A minibinder for a Rhodococcus fimbrial protein

The starting design is a 69-residue minibinder that lays a strand and a helix against its target, an isopeptide-forming domain-containing fimbrial protein from Rhodococcus. All structures and binding outcomes here are computed predictions, and none comes from an assay.

Target sequence: TAKPPTGPEITPPPVTTEHPVKVPGFTVAKAADPVSGTNVAAGQTITYTVTGSNTGNTTLDPVVLTDDLSKVLDNATLVDGSLKATVDGVDGAAPTLSGTTLTWTGGLEAGKSVVLTYQVKINDGVVGGVLINNKVTGTAKPPTGPEITPP

Starting design: MEFTDKIRYKTPKGPREIEFTVYGFDLENFTEEDEERLRKVFLKVARRHGAENPEEAFERFLRAMRARR

Here is the predicted structure of the unmutated complex.
């Protein structure tokens, strides 16, 4: 029986045999407006943007973006209806919030990005000087080879 | 391998920053093709957030990534 032609056949230093080399790659960016480190006041809105991008030459499926809002939602409230996602500029299913964890799952073709946006409003009664911080991680699975995860 | 840096850049609304994390690249064997793929994504993200000189921001990020200090 023939072996499946899956998985990389990369042999550094290489033999002279030529095989297509899979190049998985994934990036995650996060941004906040107002910018991280800025003091915010009760009633003020912060807009967060999280971008996951397939920088490789293979489809990634699934890509899972996880945004930990435990240090956001203790002093702020998610603005109803503000959860949005676009894949390469096309509206898609919004990320879901379960407890304080925001999750988006989907496939990303080579060169494509998903952009998550959401807003929070600082709760009444929050004293000045409070720092708000989200923590974003991501994983992505190429068709062959290991899942791309933080080490 | 993973690399993260905060990149500051100018926008018409004032300075902004992005925290940008790279997964899955082999930083010890980072090829010109890897750089080009990363550049395309980085520039798209920077432009989305209003960067006035996204190429300059990328060059700073790339320098930091290669230095890893």
């Amino acid at each position: 029986t023939a072996k499946p032609p899956t998985g990389p056949e990369i042999t550094p230093p290489p033999v002279t045999t030529e095989h297509p080399v899979k190049v998985p790659g994934f990036t995650v960016a996060k941004a906040a407006d107002p910018v991280s480190g800025t003091n915010v006041a009760a009633g003020q809105t912060i807009t967060y943007t999280v971008t996951g991008s397939n920088t490789g030459n293979t489809t990634l499926d699934p890509v899972v973006l996880t945004d930990d809002l435990s240090k956001v939602l203790d002093n702020a409230t998610l603005v109803d209806g503000s959860l949005k996602a676009t894949v390469d500029g096309v509206d898609g299913a919004a990320p879901t919030l379960s407890g304080t964890t925001l999750t988006w799952t989907g496939g990303l073709e080579a060169g494509k990005s998903v952009v998550l946006t959401y807003q929070v409003k600082i709760n009444d009664g929050v004293v000045g000087g409070v720092l708000i911080n989200n923590k974003v991680t991501g994983t992505a699975k190429p068709p062959t080879g290991p899942e791309i995860t933080p080490p | 391998m993973e690399f993260t840096d905060k990149i500051r850049y100018k926008t018409p609304k004032g300075p902004r920053e992005i925290e940008f994390t790279v997964y899955g690249f082999d930083l010890e064997n980072f090829t010109e093709e890897d750089e080009e793929r990363l550049r395309k994504v980085f520039l798209k993200v920077a432009r989305r957030h209003g960067a006035e000189n996204p190429e300059e921001a990328f060059e700073r990020f790339l320098r930091a990534m290669r230095a890893r200090r």

The binder's second strand extends a target sheet, with Glu19, Thr21 and Tyr23 making backbone hydrogen bonds to target Lys30, Val28 and Phe26. Its first helix covers the neighboring surface around target Thr51, Thr55 and Val115. Salt bridges join binder Arg16, Glu19 and Lys44 to target Asp33, Lys30 and Asp88. Each variant changes the binder and is compared with the current lead, the best design so far.

What does Leu38Asp do in the first helix?

It is predicted to be harmful and is dropped. Leu38 only grazes target Thr27, and the variant cannot be placed reliably on the target. A charge at this hydrophobic position may disturb the helix's packing.

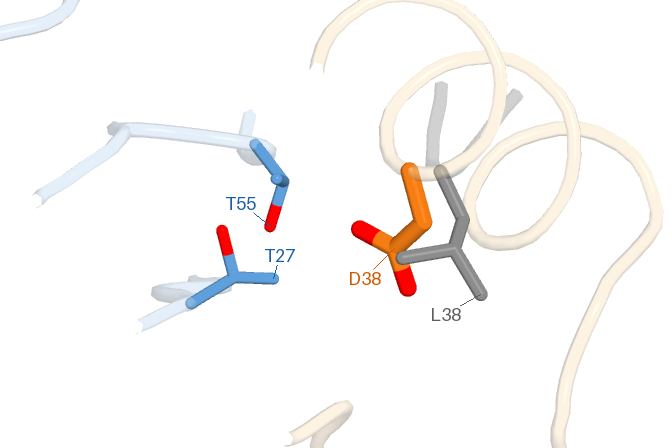
Leu38Asp is overlaid on the earlier pose, with the old side chain gray, the new one orange, and target Thr27 and Thr55 blue. Only one of the repeated predictions is pictured each time, with dashes for its possible hydrogen bonds; only those that persist from model to model count as bonds in the text.

How does Arg48Met fare, farther along that helix?

This variant is predicted to bind better and becomes the current lead. Both side chains rest against target Val115, but uncharged methionine probably suits that nonpolar partner better. Binder Lys44 also gains a hydrogen bond to target Ser113.

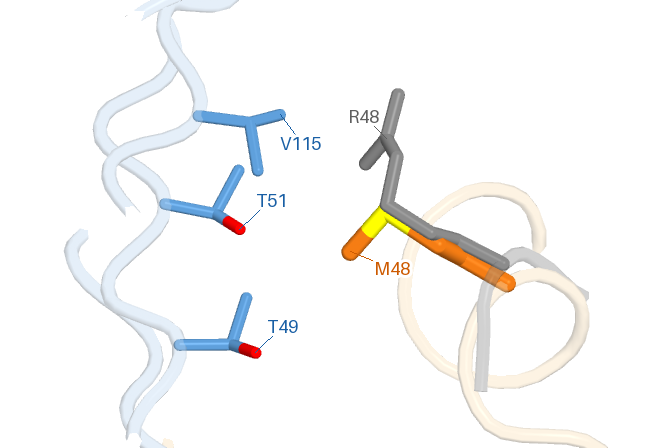
Arg48Met is shown with target Thr49, Thr51 and Val115.

What comes of Glu17Met + Val41Ala?

The pair is predicted to be helpful and is kept. Glu17 lay against target Val35, and Val41 against target Ser53 and Thr55, whereas their replacements make only light contact. Binder Val45 now reaches target Ala29, so alanine may let the helix settle closer, though neither substitution is tested alone.

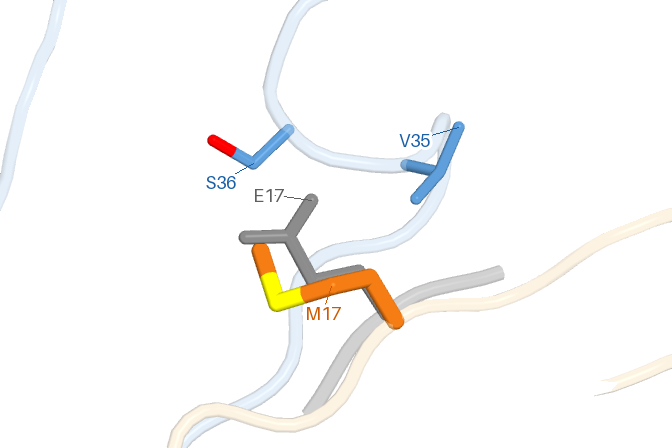
Glu17Met appears beside target Val35 and Ser36.

What about Ile18Glu + Val22Tyr + Gly24Phe + Met48Leu?

Predicted binding is far worse, so the current lead stays. The three strand positions only brushed the target, while Met48 met target Val115. No dependable pose emerges, leaving the cause open, but added charge and bulk may disrupt the pairing strand.

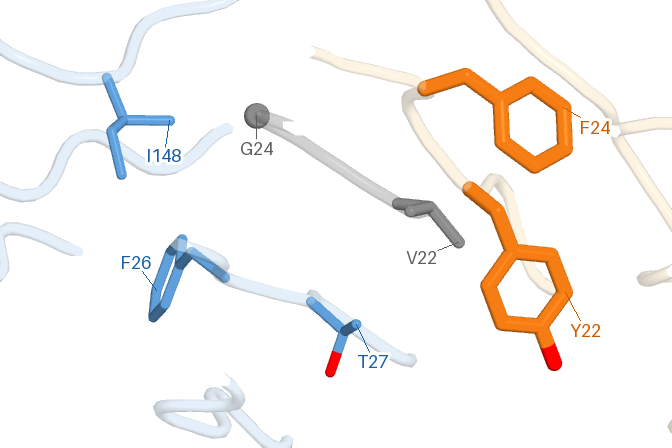
Val22Tyr and Gly24Phe are overlaid on the earlier pose near target Phe26, Thr27 and Ile148.

How does Met17Glu + Phe30Pro + His49Gln + Met65Leu compare?

It is predicted to bind worse and is set aside. Gln49 keeps histidine's contact with target Ala31 but loses target Thr49, and binder position 17 still touches only lightly. Binder positions 30 and 65 have no lasting target contact, so any effect there may come through the fold.

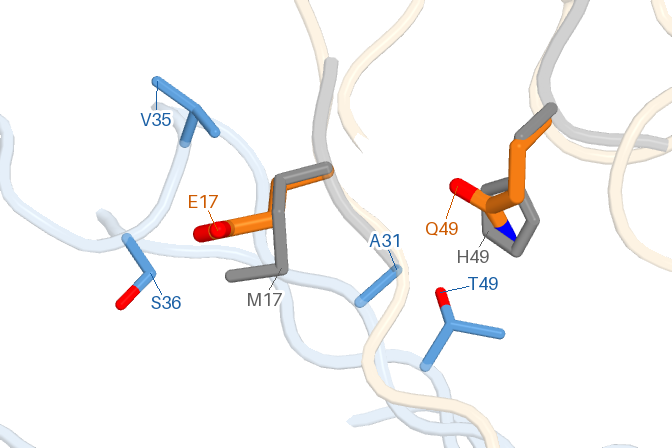
Met17Glu and His49Gln are drawn with target Ala31, Val35, Ser36 and Thr49.

What happens with Phe20Arg + Tyr23Thr?

This pair is predicted to be very harmful and is discarded. Phe20 covered target Thr27 and Ala29, while Tyr23 nestled among target Phe26, Val28 and Ile148 to Pro150 and hydrogen-bonded to the backbone of target Gly138. The variant has no reliable pose, plausibly because neither a charged chain nor a short polar one replaces that aromatic packing.

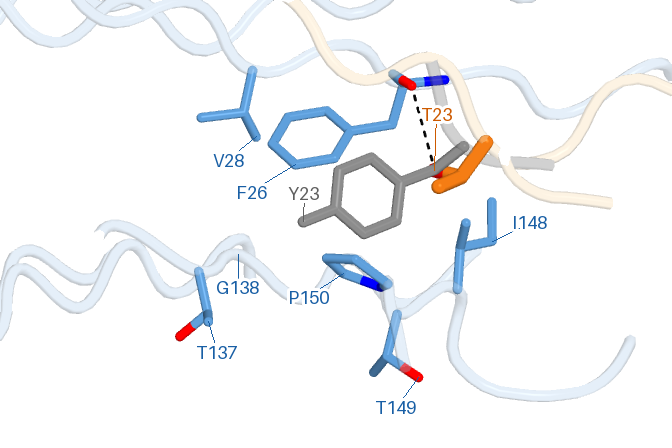
Tyr23Thr is shown among target residues including Phe26, Val28, Gly138, Ile148 and Pro150.

And Glu19Lys + Lys44Met?

The variant is predicted to bind far worse and is not kept. Glu19 formed a salt bridge with target Lys30, and Lys44 bonded to target Asp88 and Ser113. The new complex is uncertain, but Lys19 would face a like charge, and methionine cannot replace those polar bonds.

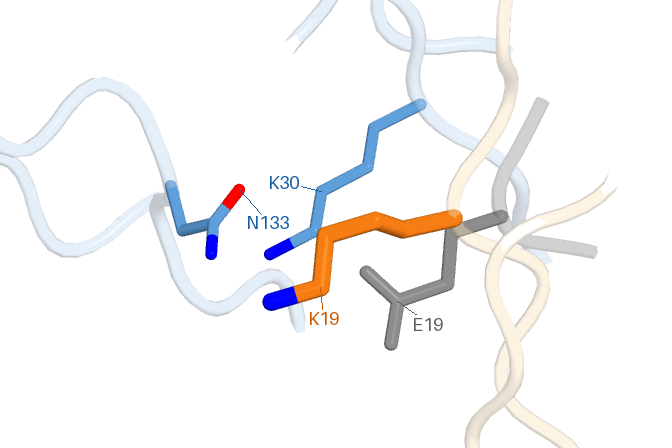
Glu19Lys appears with target Lys30 and Asn133.

What does Phe25Tyr change?

Predicted binding improves, making this the current lead. Phenylalanine simply leaned on target Thr55, whereas tyrosine lies against target Gly25 and hydrogen-bonds to that threonine's backbone and side chain. The added hydroxyl likely satisfies polar groups that a bare ring cannot.

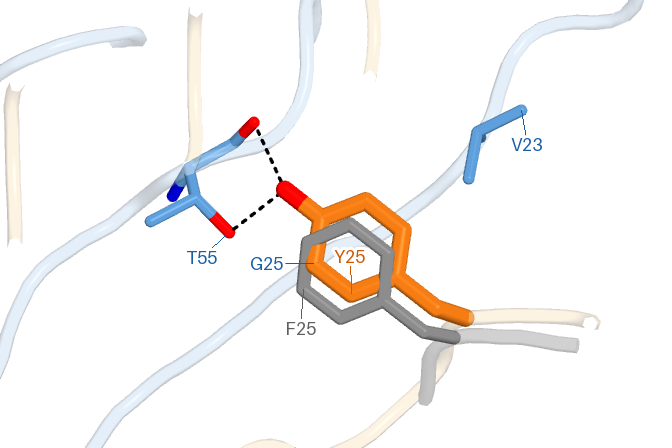
Phe25Tyr is drawn with target Val23, Gly25 and Thr55.

How does Arg16Met + Glu19Asp + Phe20Leu + Arg37Lys turn out?

The set is predicted to be harmful and is dropped. The salt bridges to target Asp33 and Lys30 vanish, although Asp19 keeps the backbone pairing. Leu20 loses target Thr27, and Lys37 loses target Gly56. The shorter side chains seem to lack reach, and packing gained by binder Val22 and His49 apparently does not compensate.

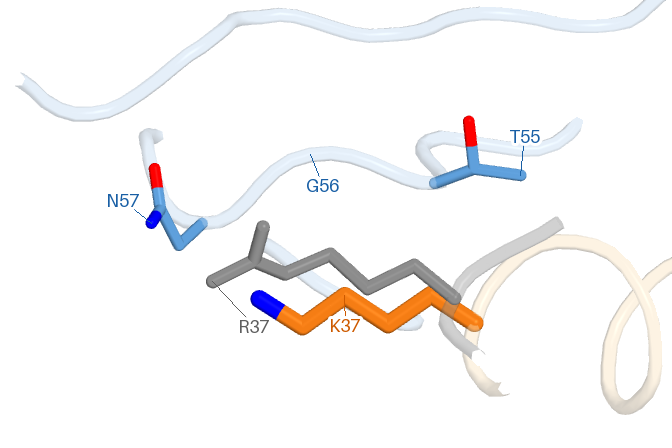
Arg37Lys is shown near target Thr55, Gly56 and Asn57.

What follows from Pro15Glu + Met17Glu + Tyr25Phe + Ala41Val?

This variant is predicted to bind far worse, and the current lead stands. Phe25 gives up the hydrogen bonds to target Thr55. Val41 again presses on target Ser53 and Thr55, while Val45 loses target Ala29. Glu17 regains target Val35, which binder position 15 still only skims. Undoing earlier substitutions probably costs more than the restored contacts offer.

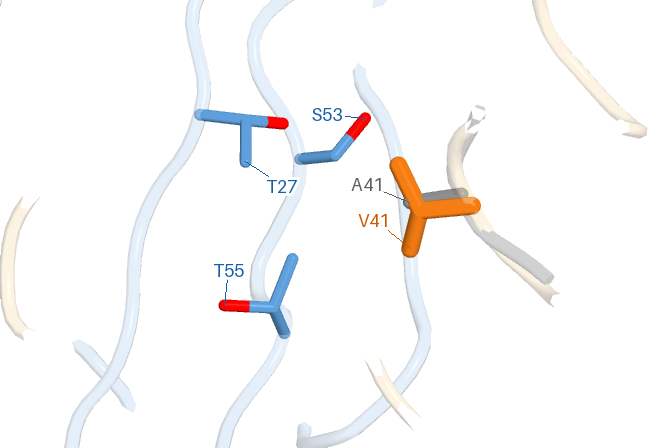
Ala41Val appears with target Thr27, Ser53 and Thr55.

What is the effect of Met1Gly + Pro12Lys?

The pair is predicted to be helpful and is carried forward. Neither position holds a contact with the target, before or after. Binder His49 picks up target Ala31 and binder Arg37 loses target Gly56, but these shifts do not explain the result.

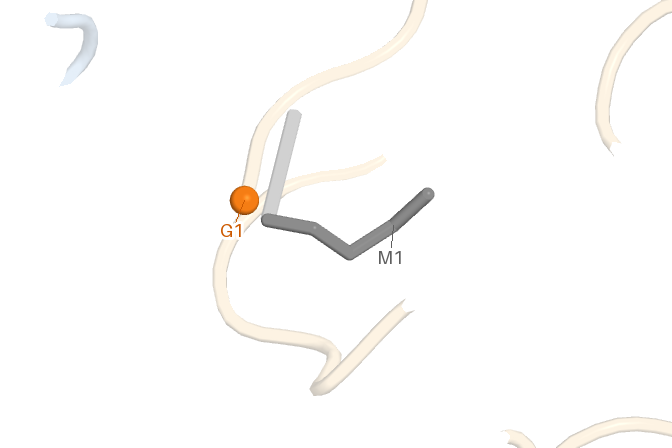
Met1Gly is shown with no target residue near enough to draw.

Where does Asp5Glu + Val45Ala lead?

Binding is predicted to be far worse, so both are dropped. Valine fitted against target Ala29 and Thr51, but alanine scarcely reaches the former. Binder position 5 stays off the interface. A gap under the helix is the likely cost, despite new packing by binder Ile18 and Arg37.

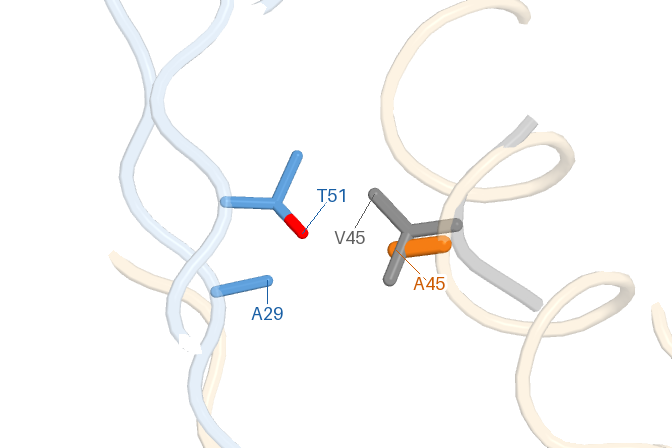
Val45Ala is drawn with target Ala29 and Thr51.

What about Met17Glu + Val45Ala?

This too is predicted to be very harmful and is discarded. Glu17 moves from light contact to packing against target Val35, while Ala45 loses the same contacts as before. Two large setbacks sharing Val45Ala point to that substitution, though it is never tried alone.

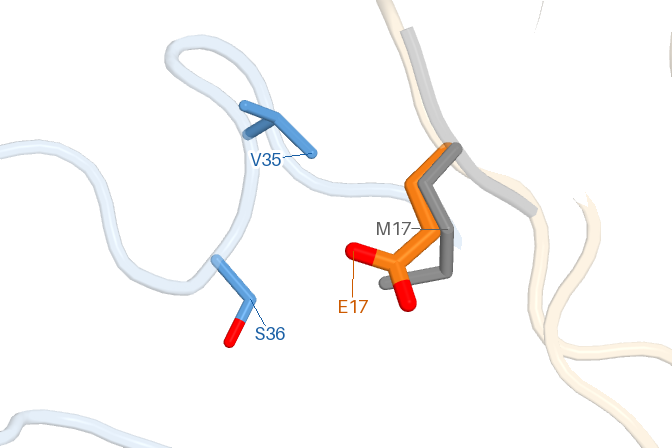
Met17Glu is shown beside target Val35 and Ser36.

How does Arg16Trp + Ile18Trp + Thr21Trp + His49Leu do?

It is predicted to bind far worse and is set aside. The tryptophans add packing along target Val28 to Asp33, and Leu49 keeps histidine's partners. However, Arg16's salt bridge to target Asp33 goes, though binder Lys13 forms one instead, and binder Tyr25 leaves target Gly25. The bulky rings may strain the strand's fit.

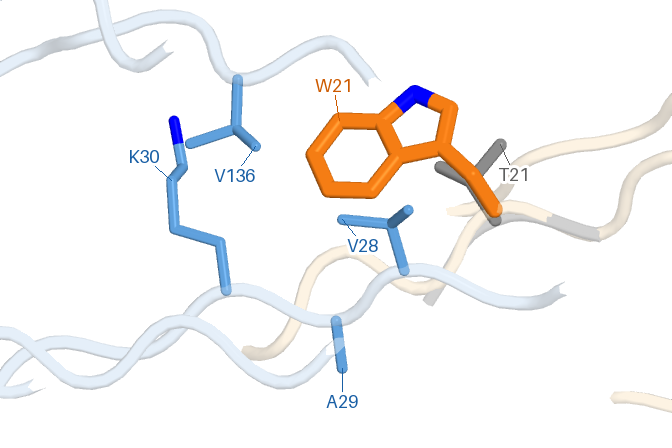
Thr21Trp appears with target Val28, Ala29, Lys30 and Val136.

What results from Tyr9Phe + Met17Glu + His49Gln + Glu59Gln?

The variant is predicted to bind better and becomes the current lead. Binder positions 9 and 59 make no sustained target contact, position 17 remains peripheral, and Gln49 keeps target Ala31 while losing target Thr49. The contacts do not account for the gain. Met17Glu + His49Gln also appeared in a losing variant, so the accompanying substitutions may decide the outcome.

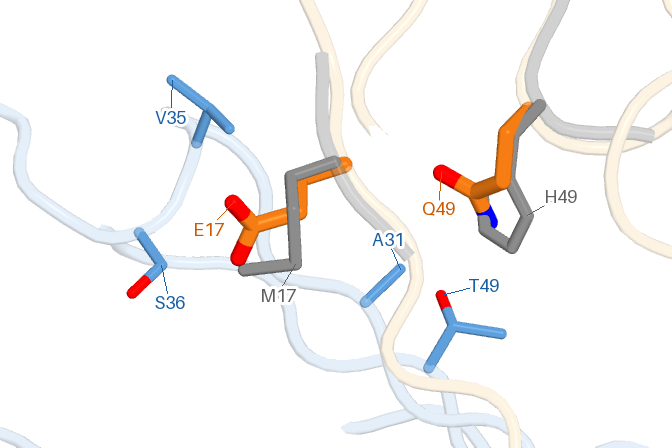
Met17Glu and His49Gln are shown near target Ala31, Val35, Ser36 and Thr49.

What does Arg16Asp + Glu19Phe do?

The pair is predicted to be harmful and is not kept. Asp16 trades arginine's salt bridge with target Asp33 for contact with target Val35. Phe19 keeps its backbone bond to target Lys30, but its side chain shifts to target Asn133, Asn134 and Lys135. Poorer charge matching probably outweighs the additions, including a salt bridge from binder Glu2 to target Lys135.

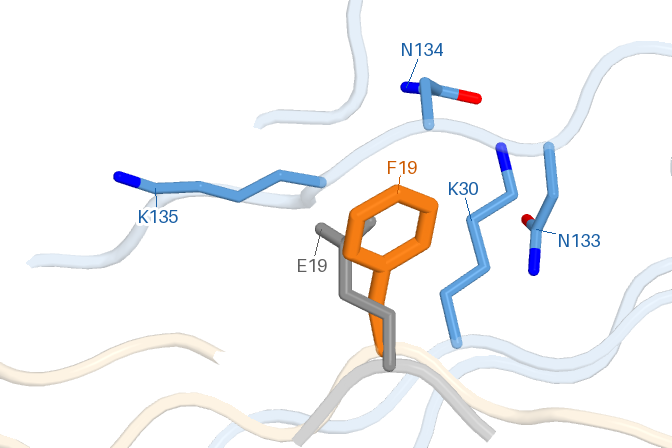
Glu19Phe is drawn with target Lys30, Asn133, Asn134 and Lys135.

The best design overall carries Met1Gly + Tyr9Phe + Pro12Lys + Phe25Tyr + Val41Ala + Arg48Met + His49Gln + Glu59Gln, with position 17 back to glutamate. It is predicted to bind far better than the start, and its interface is modelled with confidence.

Final design: GEFTDKIRFKTKKGPREIEFTVYGYDLENFTEEDEERLRKAFLKVARMQGAENPEEAFQRFLRAMRARR

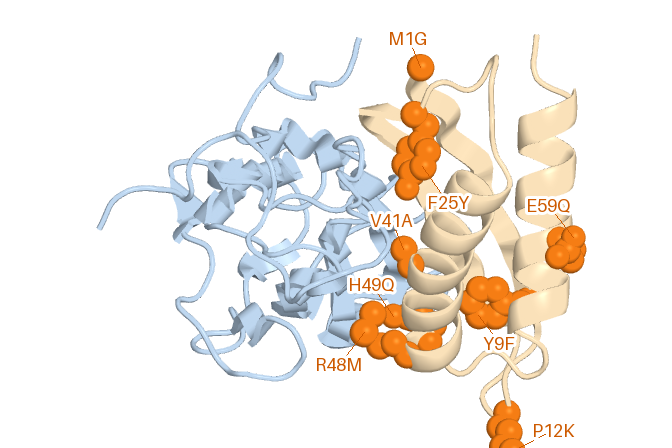
The final complex has the target in pale blue and the binder in pale orange, with side chains that differ from the start as orange spheres.

The predictions favor a binder strand that pairs with the target's sheet through positions 19, 21 and 23, with aromatic Phe20 and Tyr23 for packing and Tyr25 for hydrogen bonding to target Thr55. On the helix they favor valine at 45 against target Ala29 and Thr51, methionine at 48 against target Val115, and probably a small residue at 41. Binder Arg16, Glu19 and Lys44 complement the charges of target Asp33, Lys30 and Asp88, though Glu19 ends without its salt bridge. The predictions disfavor reversing or removing those charges, crowding the strand with more large rings, shrinking Val45 and placing aspartate at 38. Only the preferences at 25, 38 and 48 rest on single substitutions, and the others are inferred from combinations.